User: How does this starting minibinder sit on its target, the small subunit of bacterial exodeoxyribonuclease 7?

Target: MAKAQQTFEKRLERVREITALLESGDLPLEQGVKLFQEGVALSKECAAELEQARIIVESAGQESSAQNGMAPGDEA

Starting design: SLKEILEERIRAIVRLLRAVKRLIRKAKEERDGDDDEEDEKIRLLIRTPGRLVKEFIEEGKKNGIDAKEMFKDLLN

Model: The structures and binding effects described here all come from computation, not measurement. The binder's first helix runs along the target, with Leu2, Ile5 and Leu6 against target Leu50, and Leu16, Leu17 and Val20 around target Phe36. Further along, binder Leu23 and Ala27 meet target Leu29. The second helix adds Leu45, Thr48, Pro49 and Leu52 around the target's Phe36. Each variant is compared with its parent, the best design so far.

User: What happens with Leu2Val and Ala19Gly in the binder's first helix?

Model: This variant is expected to be a weaker binder, so the parent stays. In the parent, Leu2 rests on target Leu50 and Arg54, and Ala19 on target Leu22. The variant cannot be placed reliably. Both changes remove nonpolar surface and favor a helix less, so either could be responsible.

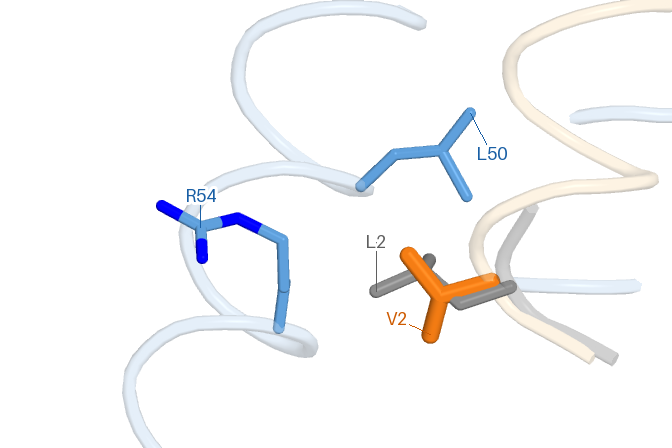
Leu2Val is shown near target Leu50 and Arg54, with the old side chain gray, the new one orange and target residues blue. In every panel, a dashed line is a polar contact in that particular model; only those that persist from model to model count as bonds in the text.

User: What about Leu23Lys with Asn63Glu?

Model: A much weaker binder is predicted, and both changes are dropped. Binder Leu23 lies against target Leu29 and Gly32, while Asn63, in the second helix, only grazes target Arg54. No dependable arrangement emerges for the variant. Putting a charge on that nonpolar patch is a plausible cause, though the pair does not isolate it.

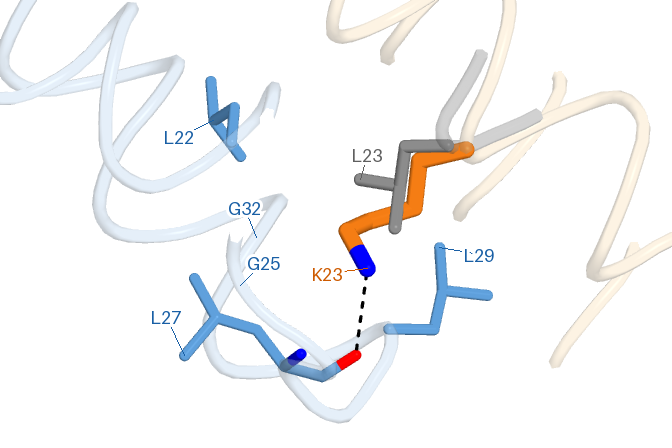
Leu23Lys is shown with target Leu22, Gly25, Leu27, Leu29 and Gly32.

User: And Lys26Leu alone?

Model: It is expected to bind more weakly and is not kept. The parent's Lys26, in the first helix, touches the target's loop at Gly25 and hydrogen bonds to its backbone. A leucine side chain cannot donate that bond, which may explain the result, although the variant's position on the target is uncertain.

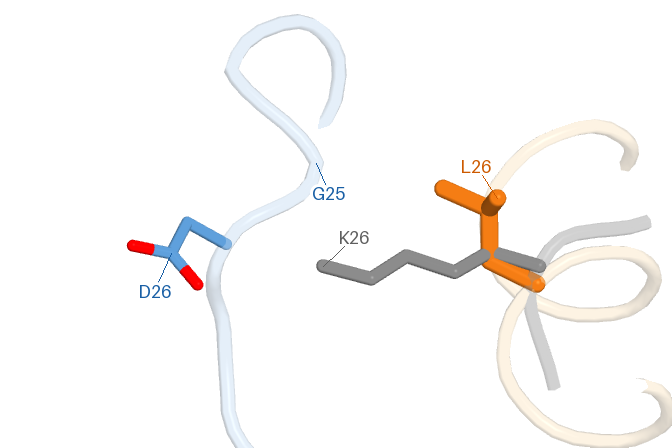
Lys26Leu is shown beside target Gly25 and Asp26.

User: How does Ile42Leu, in the second helix, fare?

Model: Predicted binding is about the same, so Ile42 stays. Either side chain only brushes target Leu29, and exchanging similar nonpolar residues at such a marginal contact probably alters little.

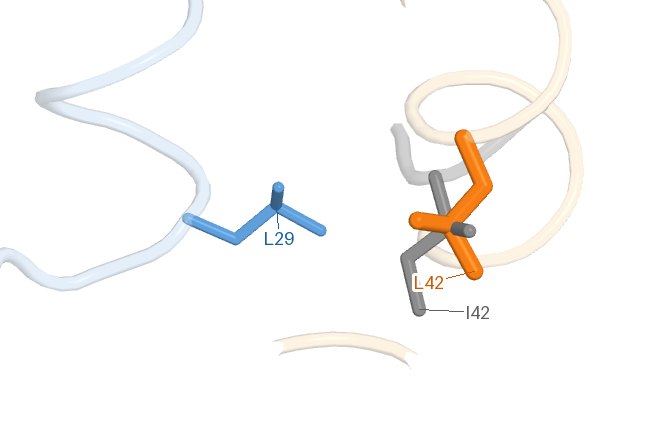
Ile42Leu is shown near target Leu29.

User: What do Leu44Gln and Glu59Met do in that helix?

Model: Together they are expected to make a weaker binder, and the parent stands. Binder Leu44 lightly touches target Val33 and Gln37, and Glu59 just reaches target Ala47. Those faint contacts do not explain the loss, and the variant has no trustworthy modelled complex to compare.

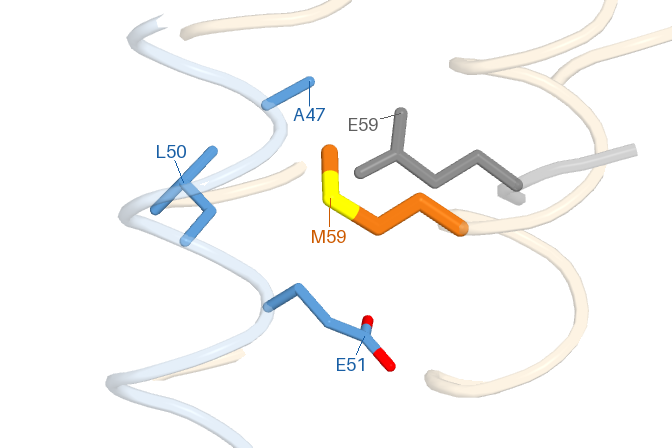
Glu59Met is shown with target Ala47, Leu50 and Glu51.

User: What about Lys3Glu and Ala27Ser, in the first helix?

Model: The prediction is a weaker binder, so neither is kept. Binder Lys3 has no consistent target contact, whereas Ala27 sits against target Leu29. A serine hydroxyl may suit that nonpolar neighbor poorly, but the variant's placement is unresolved, and the charge reversal could also matter.

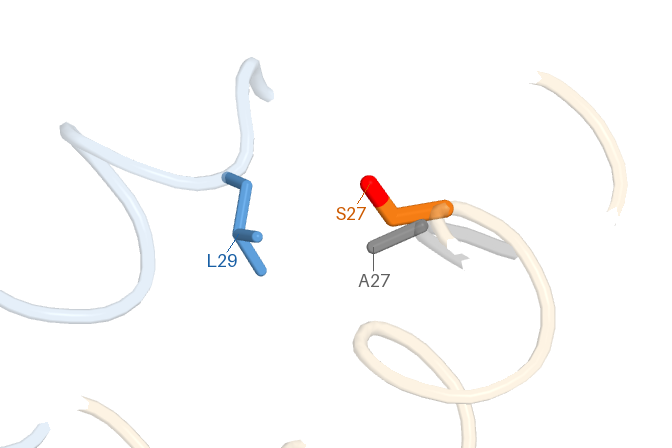
Ala27Ser is shown next to target Leu29.

User: What does Glu59Leu do?

Model: This variant is expected to be a stronger binder and becomes the parent. Where glutamate hardly reaches target Ala47, leucine nestles against Ala47, Leu50 and Glu51. It plausibly helps by covering nonpolar surface and removing a negative charge near target Glu51. Elsewhere, binder Leu2 gains contact with target Ala53 and Leu44 with target Gln37, while Arg9 loses its hydrogen bond to the backbone of target Ser43. Methionine at position 59 is also nonpolar and uncharged, but its pairing with Leu44Gln hides its own effect.

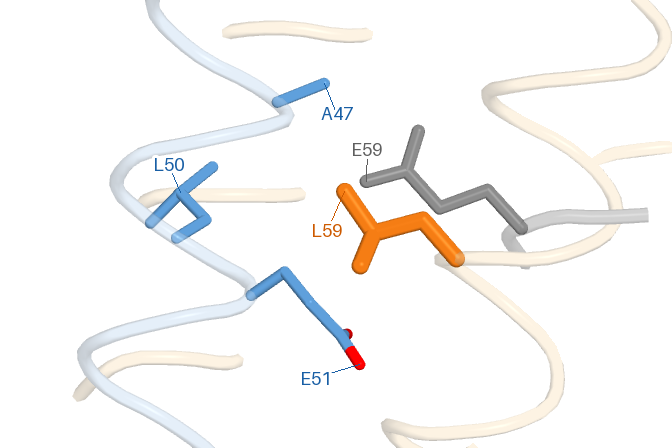
Glu59Leu is shown with target Ala47, Leu50 and Glu51.

User: And Arg9Leu with Ile13Gln, in the first helix?

Model: A stronger binder is predicted, and both changes carry forward. In this parent, Arg9 contacts target Phe8, Leu12 and Cys46 and hydrogen bonds to the Phe8 backbone. Leu9 instead settles against target Cys46 and Ala47. Binder Gln13 forms a hydrogen bond to target Ser43, which isoleucine simply leans on. Each new side chain may better match its neighbors' polarity, but their contributions cannot be separated.

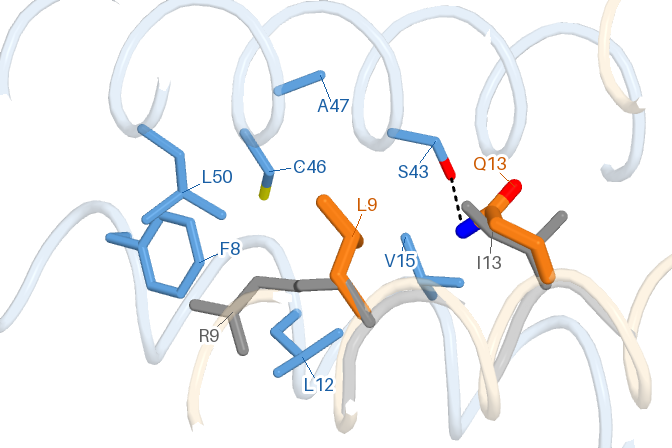
Arg9Leu and Ile13Gln are shown with target residues including Phe8, Ser43, Cys46 and Ala47.

User: What comes of combining Leu2Ile, Val20Ala, Lys26Arg and Asn63Ile?

Model: The combination is expected to bind more strongly, making it the new parent. Ile2 retains target Ala53 and Arg54 and adds Leu50 and Val57. Binder Ile63 also reaches target Leu50 while staying on Arg54, and the smaller Ala20 still touches target Phe36. Arg26 trades lysine's bond to target Gly25 and salt bridge with Asp26 for a hydrogen bond to the backbone of target Leu27 and contact with Leu29. Broader nonpolar coverage may outweigh the losses, which include binder Lys41's salt bridge to target Glu30, but no single change can take the credit.

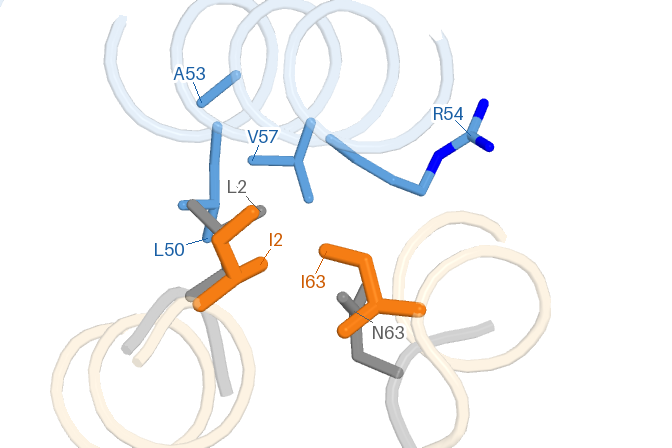
Leu2Ile and Asn63Ile are shown with target Leu50, Ala53, Arg54 and Val57.

User: How about Glu7Arg?

Model: Expected binding is essentially unchanged, and the parent stays. Neither residue at this first-helix position keeps in contact with the target. Binder Glu55 loses a contact with target Lys44, apparently at little cost.

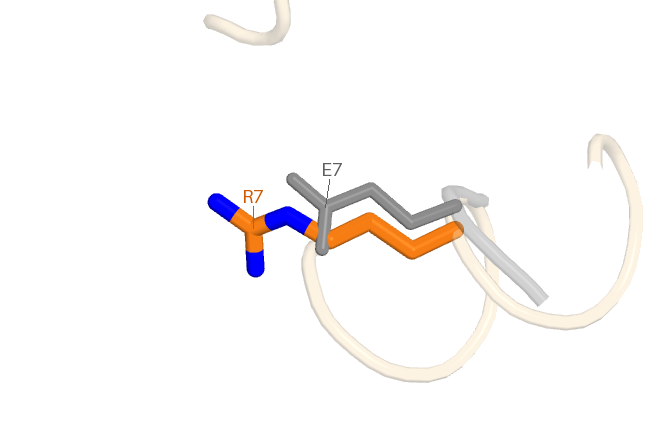
Glu7Arg is shown with no target residue close enough to draw.

User: What about Pro49Ile and Phe56Met, in the second helix?

Model: This pair is expected to give a stronger binder, and both are kept. Pro49 only skims target Phe36, while isoleucine packs against it. Replacing proline may also steady the helix by restoring a backbone hydrogen bond donor. Met56 keeps phenylalanine's contact with target Ala47 but leaves Ser43, where binder Leu9 and Gln13 now pack. Some contacts lapse, including binder Ile2 with target Leu50. Either change could supply the gain.

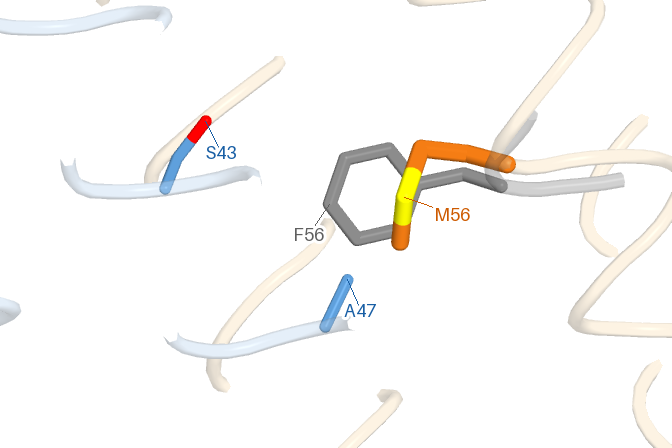
Phe56Met is shown with target Ser43 and Ala47.

User: What happens with Ile5Ala and Glu8Ala, in the first helix?

Model: The variant is predicted to bind about as well as the parent, which is retained. Ala5 still reaches target Phe8 and Leu50. Ala8 gives up glutamate's salt bridge with target Arg16 and most of its contact with target Leu12, suggesting that these are dispensable here.

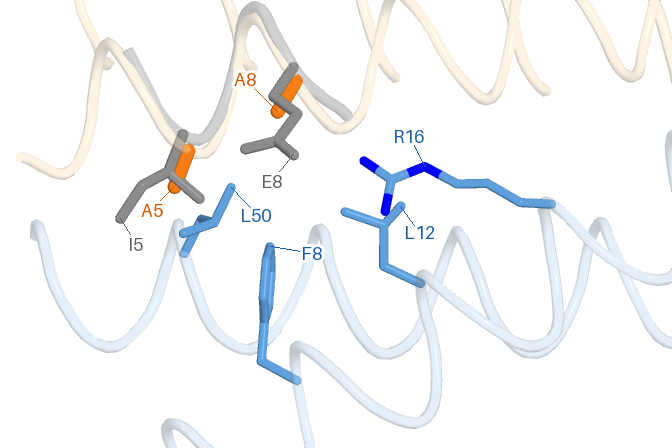
Ile5Ala and Glu8Ala are shown with target Phe8, Leu12, Arg16 and Leu50.

User: And Leu23Ser?

Model: It is expected to be a far weaker binder and is discarded. Leucine covers target Leu29 and Gly32, but serine leaves both and only grazes target Leu22. Binder Lys41 also loses contact with target Leu29, and Leu16 with target Val40. This lone change implicates position 23 directly, probably because a small polar side chain cannot fill the nonpolar site.

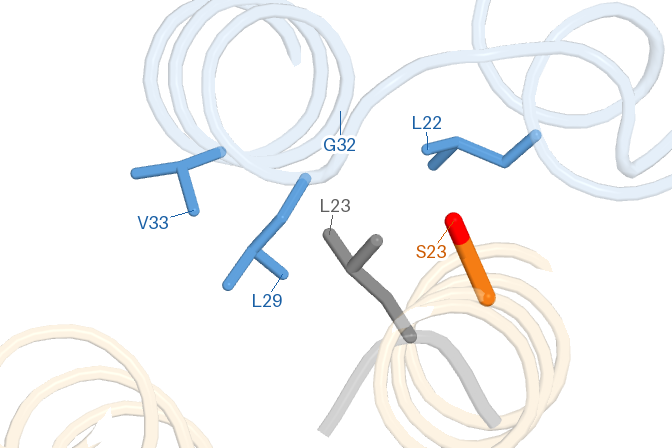
Leu23Ser is shown with target Leu22, Leu29, Gly32 and Val33.

User: What do Lys28Arg and Lys68Arg do?

Model: No real difference in binding is predicted, so neither carries forward. These positions, in the binder's first and third helices, keep their positive charge and make no lasting target contact before or after.

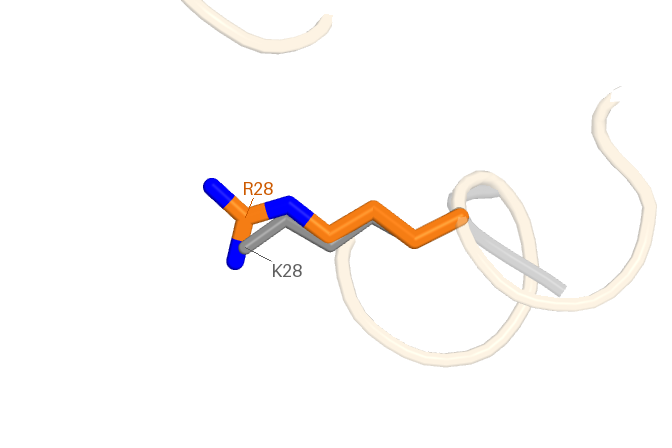
Lys28Arg is shown without target residues, as none is near enough.

User: How does Ile5Ala fare with Glu38Ala?

Model: This is expected to be a comparable binder, and the parent remains. Ala5 again preserves contact with target Phe8 and Leu50. In the second helix, Ala38 loses glutamate's contact with target Leu29, while binder Arg26 picks up that residue and releases the backbone of target Gly25. Binder Ile49 also slips off target Phe36. These shifts may be minor or may offset one another.

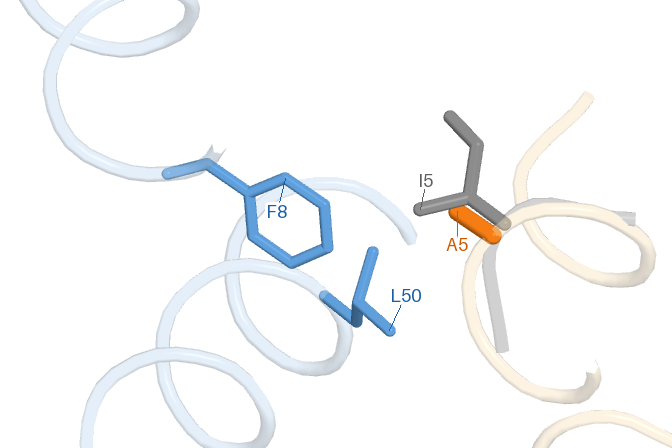
Ile5Ala is shown with target Phe8 and Leu50.

User: What about Leu16Lys, Leu23Ile, Glu55Gln and Lys62Asn together?

Model: Much weaker binding is expected, and none is kept. The parent's Leu16 lies on target Phe36, Gly39 and Val40, and Leu23 on target Leu29 and Gly32. Binder Glu55 and Lys62 form salt bridges with target Lys44 and Glu51, respectively. The variant has no reliable placement. Burying lysine at position 16 seems costly, but reshaping position 23 and removing those charges could contribute too.

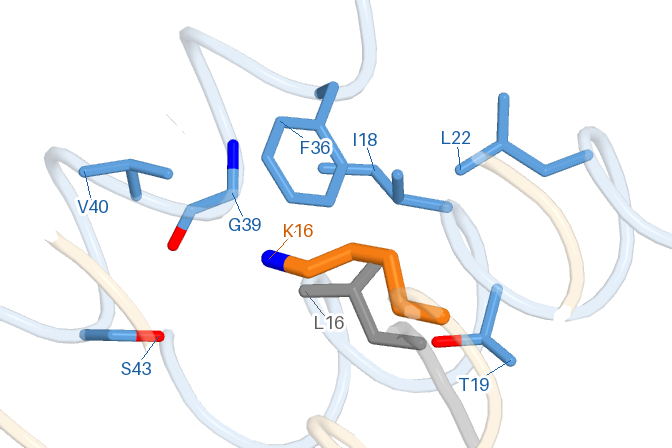
Leu16Lys is shown with target residues including Leu22, Phe36, Gly39 and Val40.

User: Which design is best overall, and what does this target want from a binder?

Model: The best design carries Leu2Ile, Arg9Leu, Ile13Gln, Val20Ala, Lys26Arg, Pro49Ile, Phe56Met, Glu59Leu and Asn63Ile. It is expected to be a much stronger binder than the start, and its interface is predicted with confidence.

Final design: SIKEILEELIRAQVRLLRAAKRLIRRAKEERDGDDDEEDEKIRLLIRTIGRLVKEMIELGKKIGIDAKEMFKDLLN

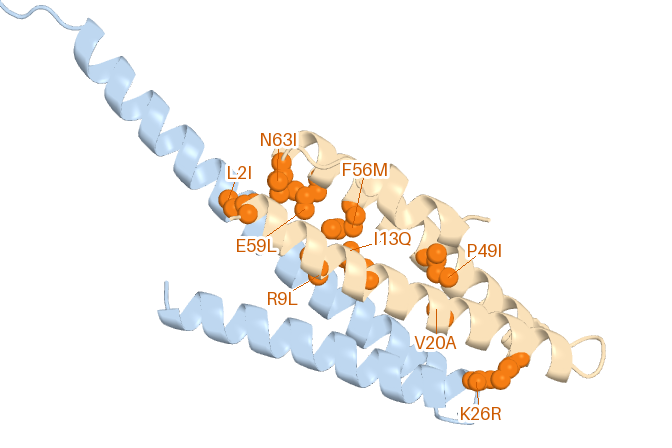
The whole final complex is shown with the target pale blue, the binder pale orange and side chains that differ from the start as orange spheres.

The predictions favor a long nonpolar face across the binder's first two helices. Leucine at 23, over target Leu29 and Gly32, and leucine at 59, by target Ala47 and Glu51, have the clearest support from single changes. Between them, binder Leu16, Leu17, Ala20, Leu45, Thr48 and Ile49 surround target Phe36. Nonpolar side chains at binder positions 2, 9, 56 and 63 cover the target helix from Ser43 to Arg54, though their support comes from combined changes.

The favored polar residues have specific partners: binder Gln13 bonds to target Ser43, and lysine or arginine at 26 bonds to the backbone of the target's loop. Binder positions 5, 7, 8, 28, 38, 42 and 68 tolerate the changes tried. The predictions argue against a small polar residue at 23 or leucine at 26 and, less directly, against a charge at 16 or 23 or proline at 49.